The target is the addiction module antidote protein (HigA family) from Bacteroidota, or possibly one domain of it.

Target sequence: MTKRLVLHPGLILKEDVLKSNKLTVASAAKLLGVPRIKLLHIVNEKTALTPDLAIRISKVFGGTAAIWLRMQMEYDLQVALANFEEEGVTLKEFEFS

Starting nanobody binder, numbered sequentially along the chain: QVQLVESGGGLVQPGGSLRLSCVDSRSLSRFVRMNWYRQAPGKERELVAALFGRSITGYADSVKGRFTISRDNAKNTVYLQMRDLKPEDTAVYYCNLEDYGDPGYNPWGQGTQVTVSS

Predicted complex (target, then binder):
């Protein structure tokens, strides 16, 4: 099975946006109008990037909210798939008529 | 019609080096993931290296430290620099692009053969 590399959008924000532009979490949080700790949890991949934050990031740093949310969705799905496989649950497809 | 074009494969002795290139007819944006996969005879296709955006890279354990992925935005080109090549690196290498701004644009190249043999 081909493994797919999927990264939390917080890593992208930290490395491609903050670090490359020499921004601290504190200064970036001020630019985004959010609490410093909220942004810290995102860039450390502790919490999900929310729609509100995706909008703010897109307006300040570029891209679209949809792009940032798509990255988060793919990350969340990969984690959920790994957990589902570990659980070993067997599900039967519903047959529609 | 849009396609990725790989080049740079060939026959090389163990310990040698090759640089693969992958050219996209579209400009590469910062919200693009470029992937290099390989498929050896009788094996499944495997991810070798990935580049997210401008600088975030990931590598398969089997090539870490020997292969380097990079991009040249001016040429719309992604490179895979392979060093210290081994017979087990023999495969067809494919590039693939995932565009987060255009999810329907997920092209593959036709592949380039790399053969490592004495």
């Amino acid at each position: 099975m081909t493994k797919r590399l999927v990264l939390h959008p917080g890593l992208i924000l930290k490395e491609d946006v903050l670090k490359s532009n020499k921004l601290t979490v504190a200064s970036a949080a001020k630019l985004l109008g959010v609490p410093r700790i909220k942004l810290l949890h995102i860039v450390n991949e502790k919490t999900a990037l929310t729609p509100d934050l995706a909008i703010r990031i897109s307006k300040v740093f570029g891209g679209t909210a949809a792009i940032w949310l798509r990255m988060q969705m793919e990350y969340d799905l990969q984690v959920a798939l790994a957990n589902f496989e570990e659980e070993g649950v067997t599900l039967k497809e519903f047959e529609f008529s | 019609q849009v396609q990725l074009v790989e080049s740079g494969g060939g026959l090389v002795q163990p310990g040698g080096s090759l640089r693969l290139s992958c050219v996209d007819s579209r400009s590469l944006s910062r919200f693009v993931r470029m992937n290099w996969y390989r498929q050896a005879p009788g094996k499944e296709r495997e991810l070798v290296a990935a580049l997210f955006g401008r600088s975030i890279t990931g590598y398969a354990d089997s090539v870490k430290g020997r292969f380097t992925i990079s991009r040249d935005n001016a040429k719309n080109t992604v490179y895979l620099q392979m060093r210290d090549l081994k017979p087990e690196d023999t495969a067809v290498y494919y590039c693939n692009l995932e565009d987060y701004g255009d999810p329907g644009y997920n092209p593959w190249g036709q592949g380039t053969q790399v053969t490592v043999s004495s």

All structures and effects on binding here are a prediction model's best guesses, not measurements.

Q: The binder's Pro103, in CDR3, rests against the target's Arg70. Where does Pro103Gln land relative to the starting design, our current lead?

A: Below it in predicted binding. The model cannot place the variant with confidence. Proline restricts the backbone, so flexible glutamine may let the loop slip out of shape.

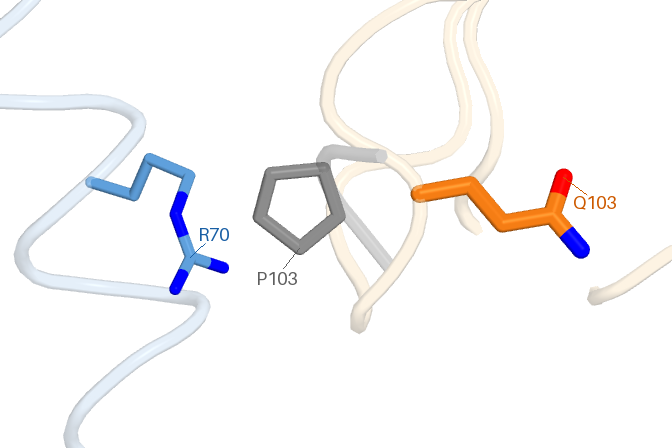
Pro103Gln overlaid on the lead's pose near target Arg70, with the old side chain gray, the new one orange and target residues blue. Each close-up shows one of several predicted models, with close polar atoms joined by dashes; only those that persist from model to model count as bonds in the text.

Q: CDR2's Ser55 hydrogen-bonds to target Asp16, Ile56 lies against target Leu7, Leu11, Ile12 and Glu15, and Pro103 meets target Arg70. Is Ser55His + Ile56Glu + Pro103Tyr deleterious to binding?

A: Yes, severely so in the prediction, and no reliable pose emerges. Glutamate looks ill-suited to a greasy patch bordered by acids, though the blame could be shared.

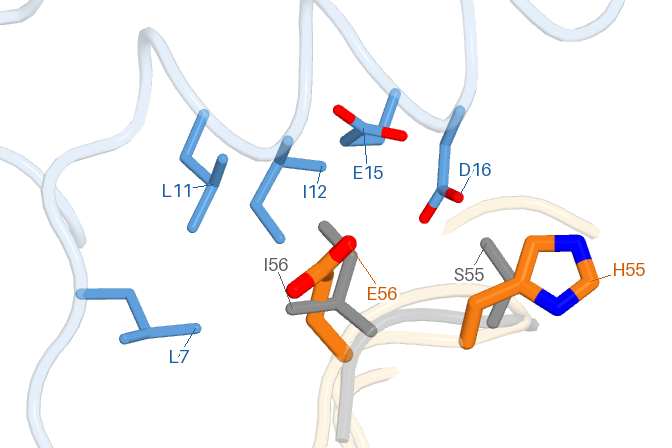
Ile56Glu and Ser55His beside target Leu7, Leu11, Ile12, Glu15 and Asp16.

Q: Phe31, in CDR1, nestles against the target's Gly63, Ile67 and Trp68. Does Phe31Asn hold on more tightly?

A: Seemingly not; its predicted grip loosens dramatically, and its placement is uncertain. A small polar amide probably cannot replace a broad ring on this hydrophobic surface.

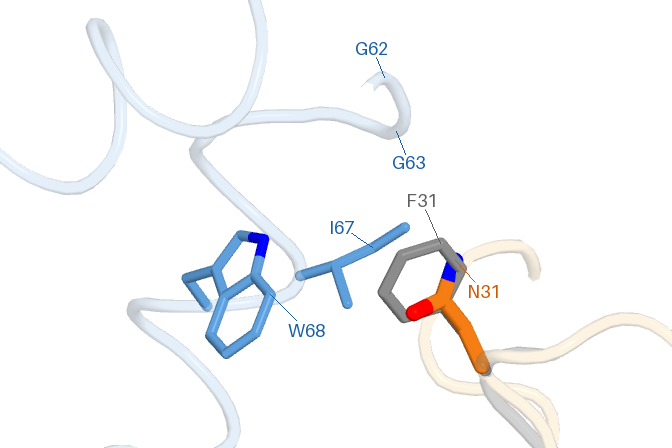
Phe31Asn near target Gly62, Gly63, Ile67 and Trp68.

Q: Phe31 and Ile56 cover the target's hydrophobic patches around Trp68 and Leu7, while Pro103 touches its Arg70. Could you help me understand how Phe31Asn + Ile56Asp + Pro103Glu affects recognition?

A: Predicted recognition suffers badly, with no trustworthy pose. Phe31Asn was very costly alone, so this step says little about the two acids.

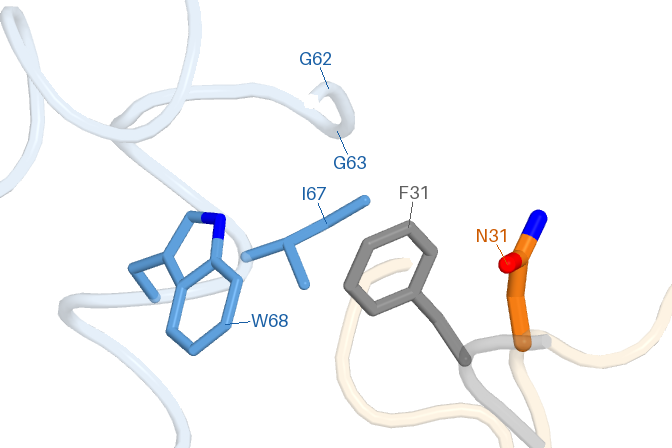
Phe31Asn overlaid on the lead's pose, with target Gly62, Gly63, Ile67 and Trp68.

Q: CDR3's Tyr100 lies along target Arg70, Met71 and Glu74, hydrogen-bonding to the last. Phe31 and Pro103 meet the same helix. Does Phe31Ile + Tyr100Leu + Pro103Asp weaken or strengthen binding?

A: It greatly weakens computed binding, and the complex becomes uncertain. Two aromatic rings, a hydroxyl and a rigid proline disappear together, and their costs cannot be separated.

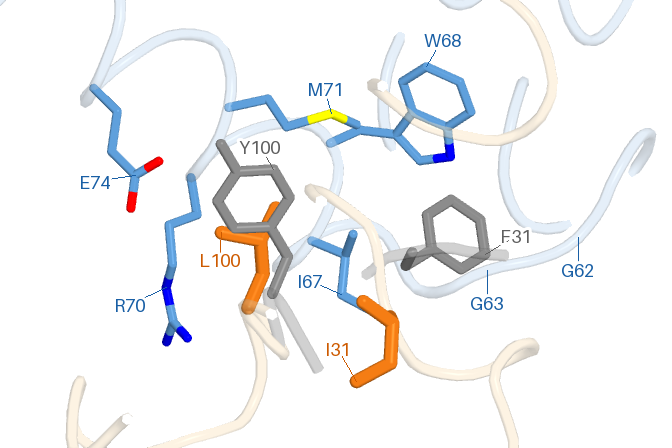
Tyr100Leu and Phe31Ile near target Ile67, Trp68, Arg70, Met71 and Glu74.

Q: Ser55 bonds to target Asp16. CDR3's Glu98 forms a salt bridge with target Arg4 but also sits near the like-charged Glu74. Where does Ser55Lys + Glu98Ser land?

A: Far below the current lead in the prediction, without a dependable pose. Lysine might seem a natural partner for Asp16, but it may be too long to replace serine's short-range bond. The change at 98 could also contribute.

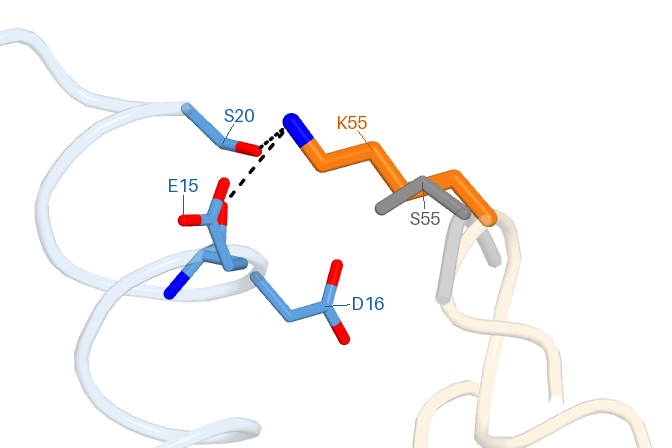
Ser55Lys beside target Glu15, Asp16 and Ser20.

Q: CDR1's Arg30 only grazes target Asp16, Val17 and Phe61. Is Arg30Tyr deleterious?

A: No, it is predicted to be about neutral. The tyrosine finds no consistent partner, although the binder's Arg54 now leans on target Asp16. One marginal side chain has apparently replaced another, and Arg30 stays.

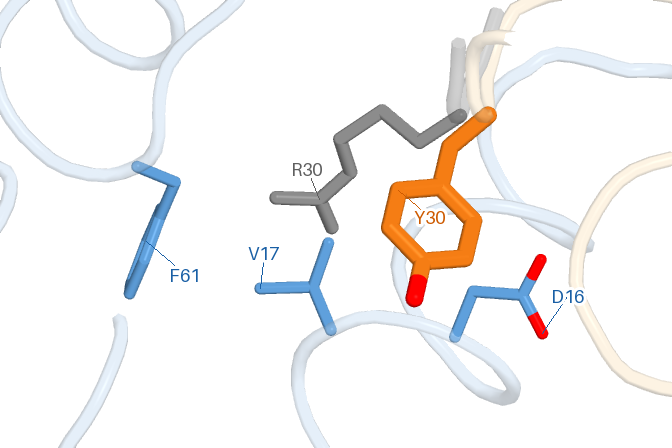
Arg30Tyr near target Asp16, Val17 and Phe61.

Q: With Pro103 sitting against target Arg70, does the Pro103Arg variant hold on more tightly?

A: Seemingly not; its modelled grip loosens and the pose is unresolved. Repulsion from Arg70 is possible, but neutral glutamine also lost ground, so giving up proline is the simpler explanation.

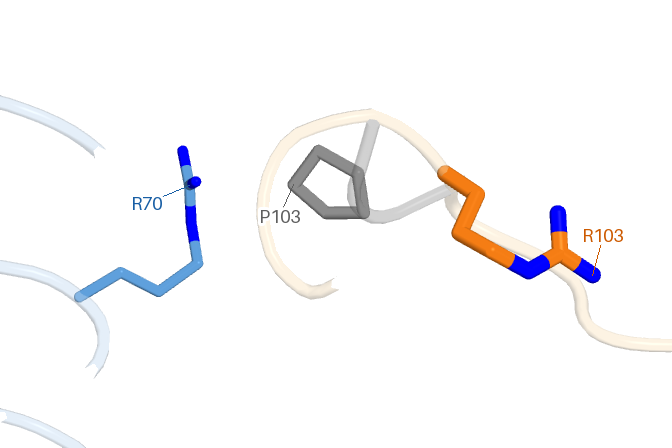
Pro103Arg overlaid on the lead's pose beside target Arg70.

Q: CDR1's Arg33 hydrogen-bonds to the backbone of target Leu5 and lies close to target Arg4. I wonder what Arg33Ala does to recognition.

A: Predicted recognition improves, and this variant becomes the current lead. Ala33 makes no lasting contact, and Tyr100 loses its bond to target Glu74, but framework Tyr37 gains one to the backbone of target Lys3. Removing a positive charge beside Arg4 probably lets the target's N-terminal stretch settle against the binder.

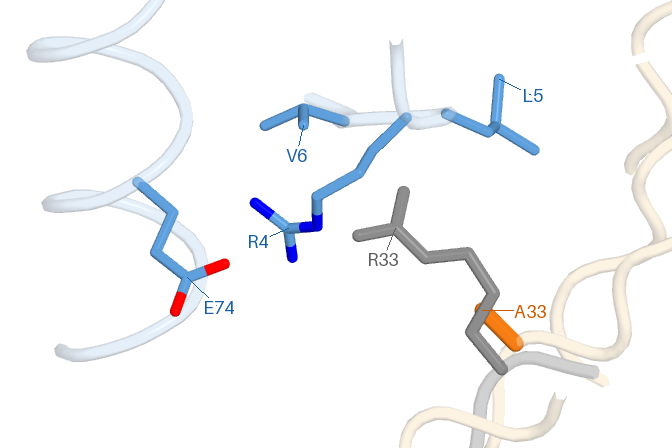
Arg33Ala near target Arg4, Leu5, Val6 and Glu74.

Q: Phe31 now reaches target Met71 as well. CDR2's Arg54 hydrogen-bonds to target Ser20 and, through a backbone bond, to Asp16. Does Phe31Leu + Arg54Gly weaken or strengthen binding?

A: It sharply weakens predicted binding, leaving no credible pose. Leucine is hydrophobic but lacks the ring's flat face, while glycine may slacken CDR2. Either could be responsible.

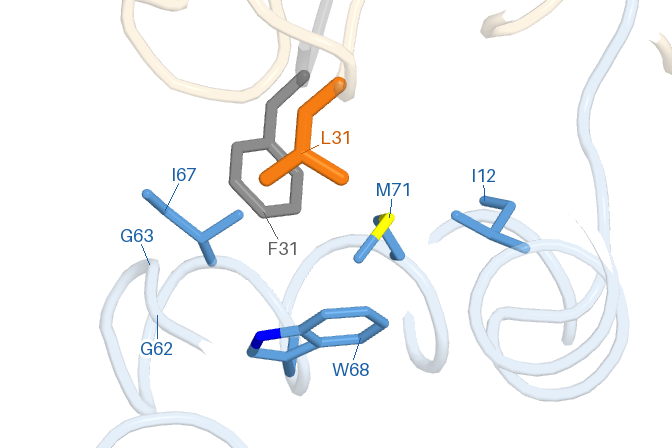
Phe31Leu among target Ile12, Gly63, Ile67, Trp68 and Met71.

Q: Phe31 covers the target's Trp68 patch, CDR2's Gly58 brushes its Leu5, and Glu98 pairs with its Arg4. Where does Phe31Asp + Gly58Asp + Glu98Arg land?

A: Far below the current lead, by prediction, with no settled placement. Likely liabilities include an acid on a hydrophobic surface and a positive charge returning beside Arg4.

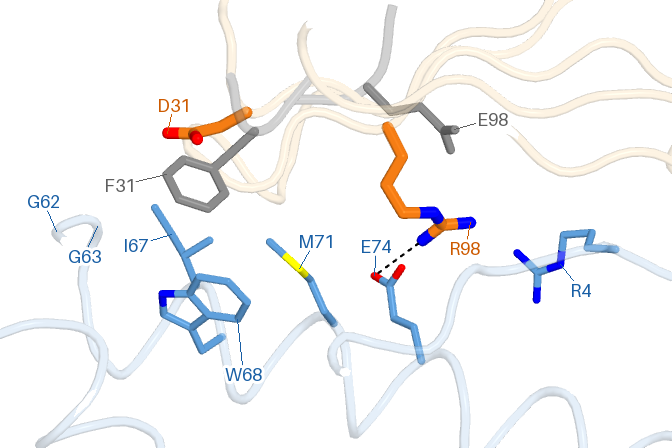
Phe31Asp and Glu98Arg with target Arg4, Ile67, Trp68, Met71 and Glu74.

Q: Phe31 presses on target Ile67 and its neighbours, while CDR3's Gly101 just skims Ile67. Is Phe31Met + Gly101Lys deleterious?

A: Yes, heavily so in the model, which cannot position the binder reliably. Flexible methionine may be a poor substitute for a ring, or lysine may crowd a spot that suits glycine.

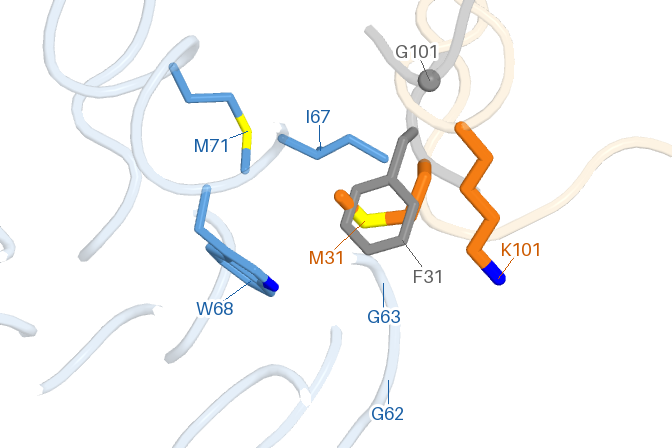
Phe31Met and Gly101Lys near target Gly63, Ile67, Trp68 and Met71.

Q: Arg30 makes only glancing contact with target Asp16 and Phe61, as does Gly58 with target Leu5. Does Arg30Lys + Gly58Val hold on more tightly?

A: Seemingly not; its predicted grip loosens. Yet Lys30 hydrogen-bonds to the backbone of target Phe61, and Val58 settles on Leu5. The binder's Glu44 and Ser55 also gain bonds, to the target's Met1 backbone and Asp16 respectively. These contacts do not explain the decline, a reminder that more contacts need not make a better design.

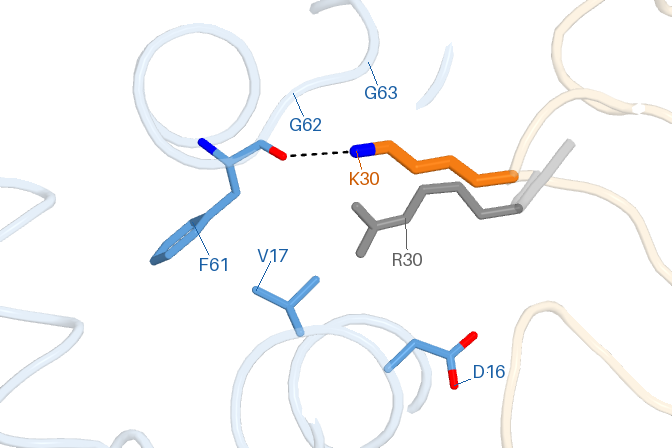
Arg30Lys beside target Asp16, Val17, Phe61, Gly62 and Gly63.

Q: Arg54 bonds to target Asp16 and Ser20, and Ile56 covers target Leu7, Leu11, Ile12 and Glu15. Can you explain the effect of Arg54Tyr + Ile56Leu on recognition?

A: Recognition improves in the prediction, so both edits join the current lead. Tyr54 keeps the backbone bond to Asp16 but drops Ser20, Leu56 keeps isoleucine's partners, and Ser55 gains a hydrogen bond to Asp16. The pair may seat CDR2 more snugly against this helix, though neither edit was tried alone.

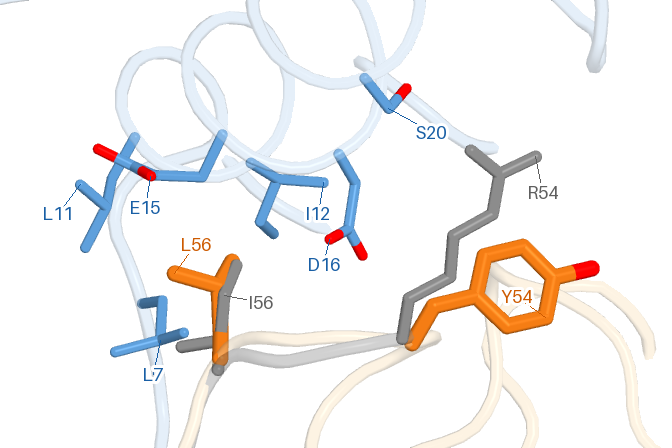
Ile56Leu and Arg54Tyr along target Leu7, Leu11, Ile12, Glu15, Asp16 and Ser20.

Q: Arg30 hovers by target Asp16, Val17 and Phe61, CDR2's Ala50 touches target Leu5, and Glu98 forms its salt bridge with Arg4. Does Arg30Ile + Ala50Thr + Glu98Asn weaken or strengthen binding?

A: It strengthens predicted binding, and all three edits carry forward. Ile30 fits against target Asp16 and Trp68, Thr50 stays on Leu5, and Asn98 has only faint contact with Arg4. Meanwhile Tyr54 leans onto Asp16, and Tyr100 hydrogen-bonds to both Arg4 and Glu74. Better packing and Tyr100's bonds may outweigh the lost salt bridge, but the credit belongs to the trio.

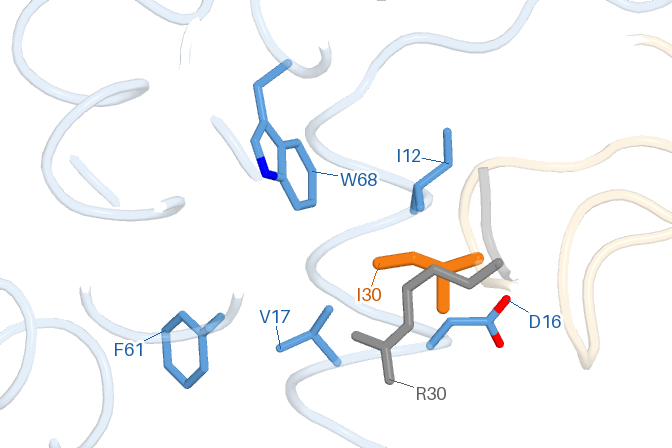
Arg30Ile among target Ile12, Asp16, Val17, Phe61 and Trp68.

Q: CDR2's Phe52 contacts target Leu7 and Ile12, Leu56 shares that patch, and Pro103 rests on target Arg70. Where does Phe52Leu + Leu56Arg + Pro103Tyr land?

A: Far below the current lead in computed binding, with no convincing pose. Shrinking one hydrophobic side chain and charging another plausibly spoils the patch, and proline is lost too.

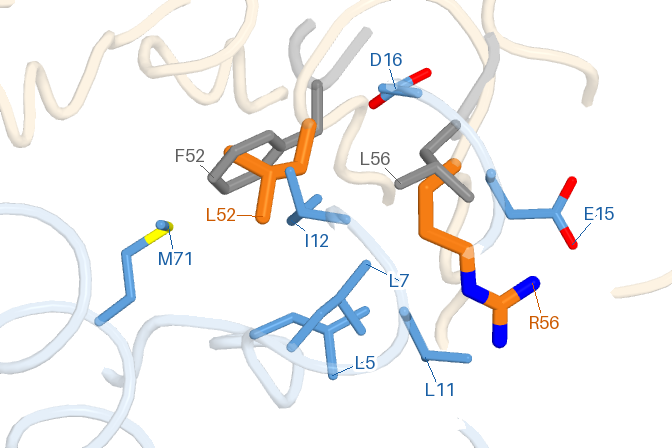
Leu56Arg and Phe52Leu near target Leu7, Leu11, Ile12, Glu15 and Asp16.

Q: Ile30 and Phe31 both touch target Trp68, and Phe52 lies on target Leu7 and Ile12. Is Ile30Val + Phe31Trp + Phe52Pro deleterious?

A: Yes, the predicted damage is large, and the binder's position is unclear. Tryptophan may be too bulky, while proline removes a ring and could distort CDR2. The step cannot tell these apart.

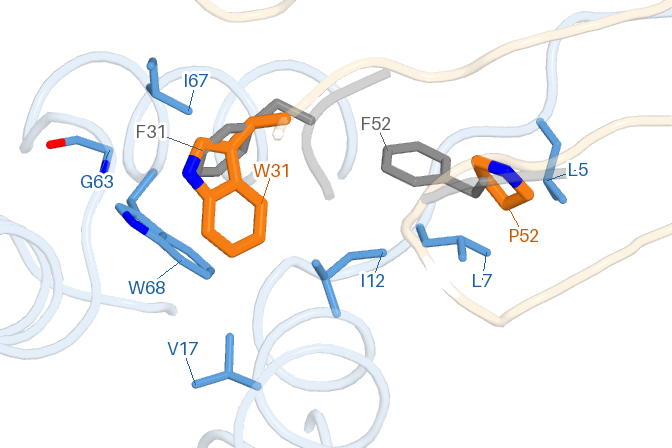
Phe31Trp and Phe52Pro with target Leu7, Ile12, Gly63, Ile67 and Trp68.

Q: Phe31 sits on the target's Trp68 patch, while Tyr54 and Ser55 both bond to its Asp16. Does Phe31Leu + Tyr54Phe + Ser55Arg hold on more tightly?

A: Seemingly not; its expected grip is far looser, and no firm pose appears. Phe31Leu featured in an earlier steep drop, making it a suspect, but a long arginine could also disrupt the bonds to Asp16.

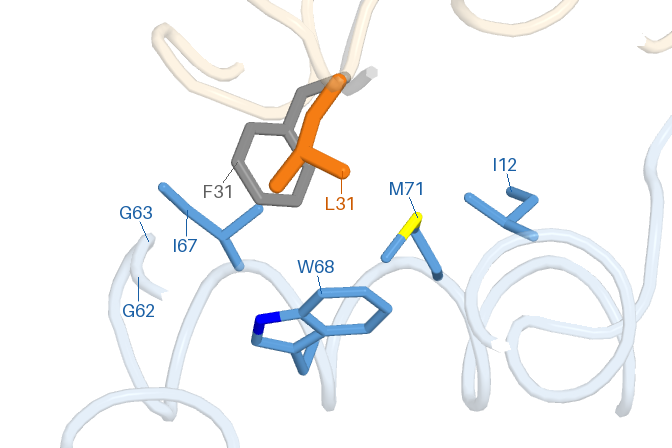
Phe31Leu near target Ile12, Gly63, Ile67, Trp68 and Met71.

The best design overall comes from step 15 and carries Arg30Ile + Arg33Ala + Ala50Thr + Arg54Tyr + Ile56Leu + Glu98Asn. Its predicted binding is far better than the start's, and its interface is modelled with confidence.

Final sequence: QVQLVESGGGLVQPGGSLRLSCVDSRSLSIFVAMNWYRQAPGKERELVATLFGYSLTGYADSVKGRFTISRDNAKNTVYLQMRDLKPEDTAVYYCNLNDYGDPGYNPWGQGTQVTVSS

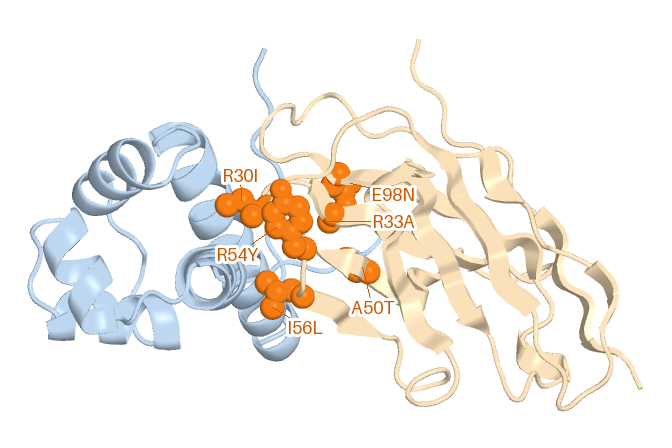
The whole final complex, with the target pale blue, the binder pale orange and side chains that differ from the start as orange spheres.

For this target, the predictions favor hydrophobic cover on two patches. The binder's Phe31, flanked by Ile30, takes the surface formed by target Gly63, Ile67, Trp68 and Met71. Every variant lacking Phe31 fares far worse, although only asparagine was tried alone. Phe52 and an aliphatic residue at 56, leucine in the best design, cover the patch around target Leu7 and Ile12.

Around these patches, the predictions favor Tyr54 and a small Ser55 bonding to target Asp16, Tyr100 linking target Arg4 and Glu74, and a rigid Pro103 against Arg70. A small residue at 33 appears to suit the target's N-terminal stretch, which runs along the binder's Tyr37, Leu47, Thr50 and Trp108. The salt bridge from position 98 looks dispensable.

The model's results argue against positive charge beside target Arg4 and against replacing Phe31 or Pro103. They also caution against charges at 56 and long basic side chains at 55, though that evidence comes only from combined edits.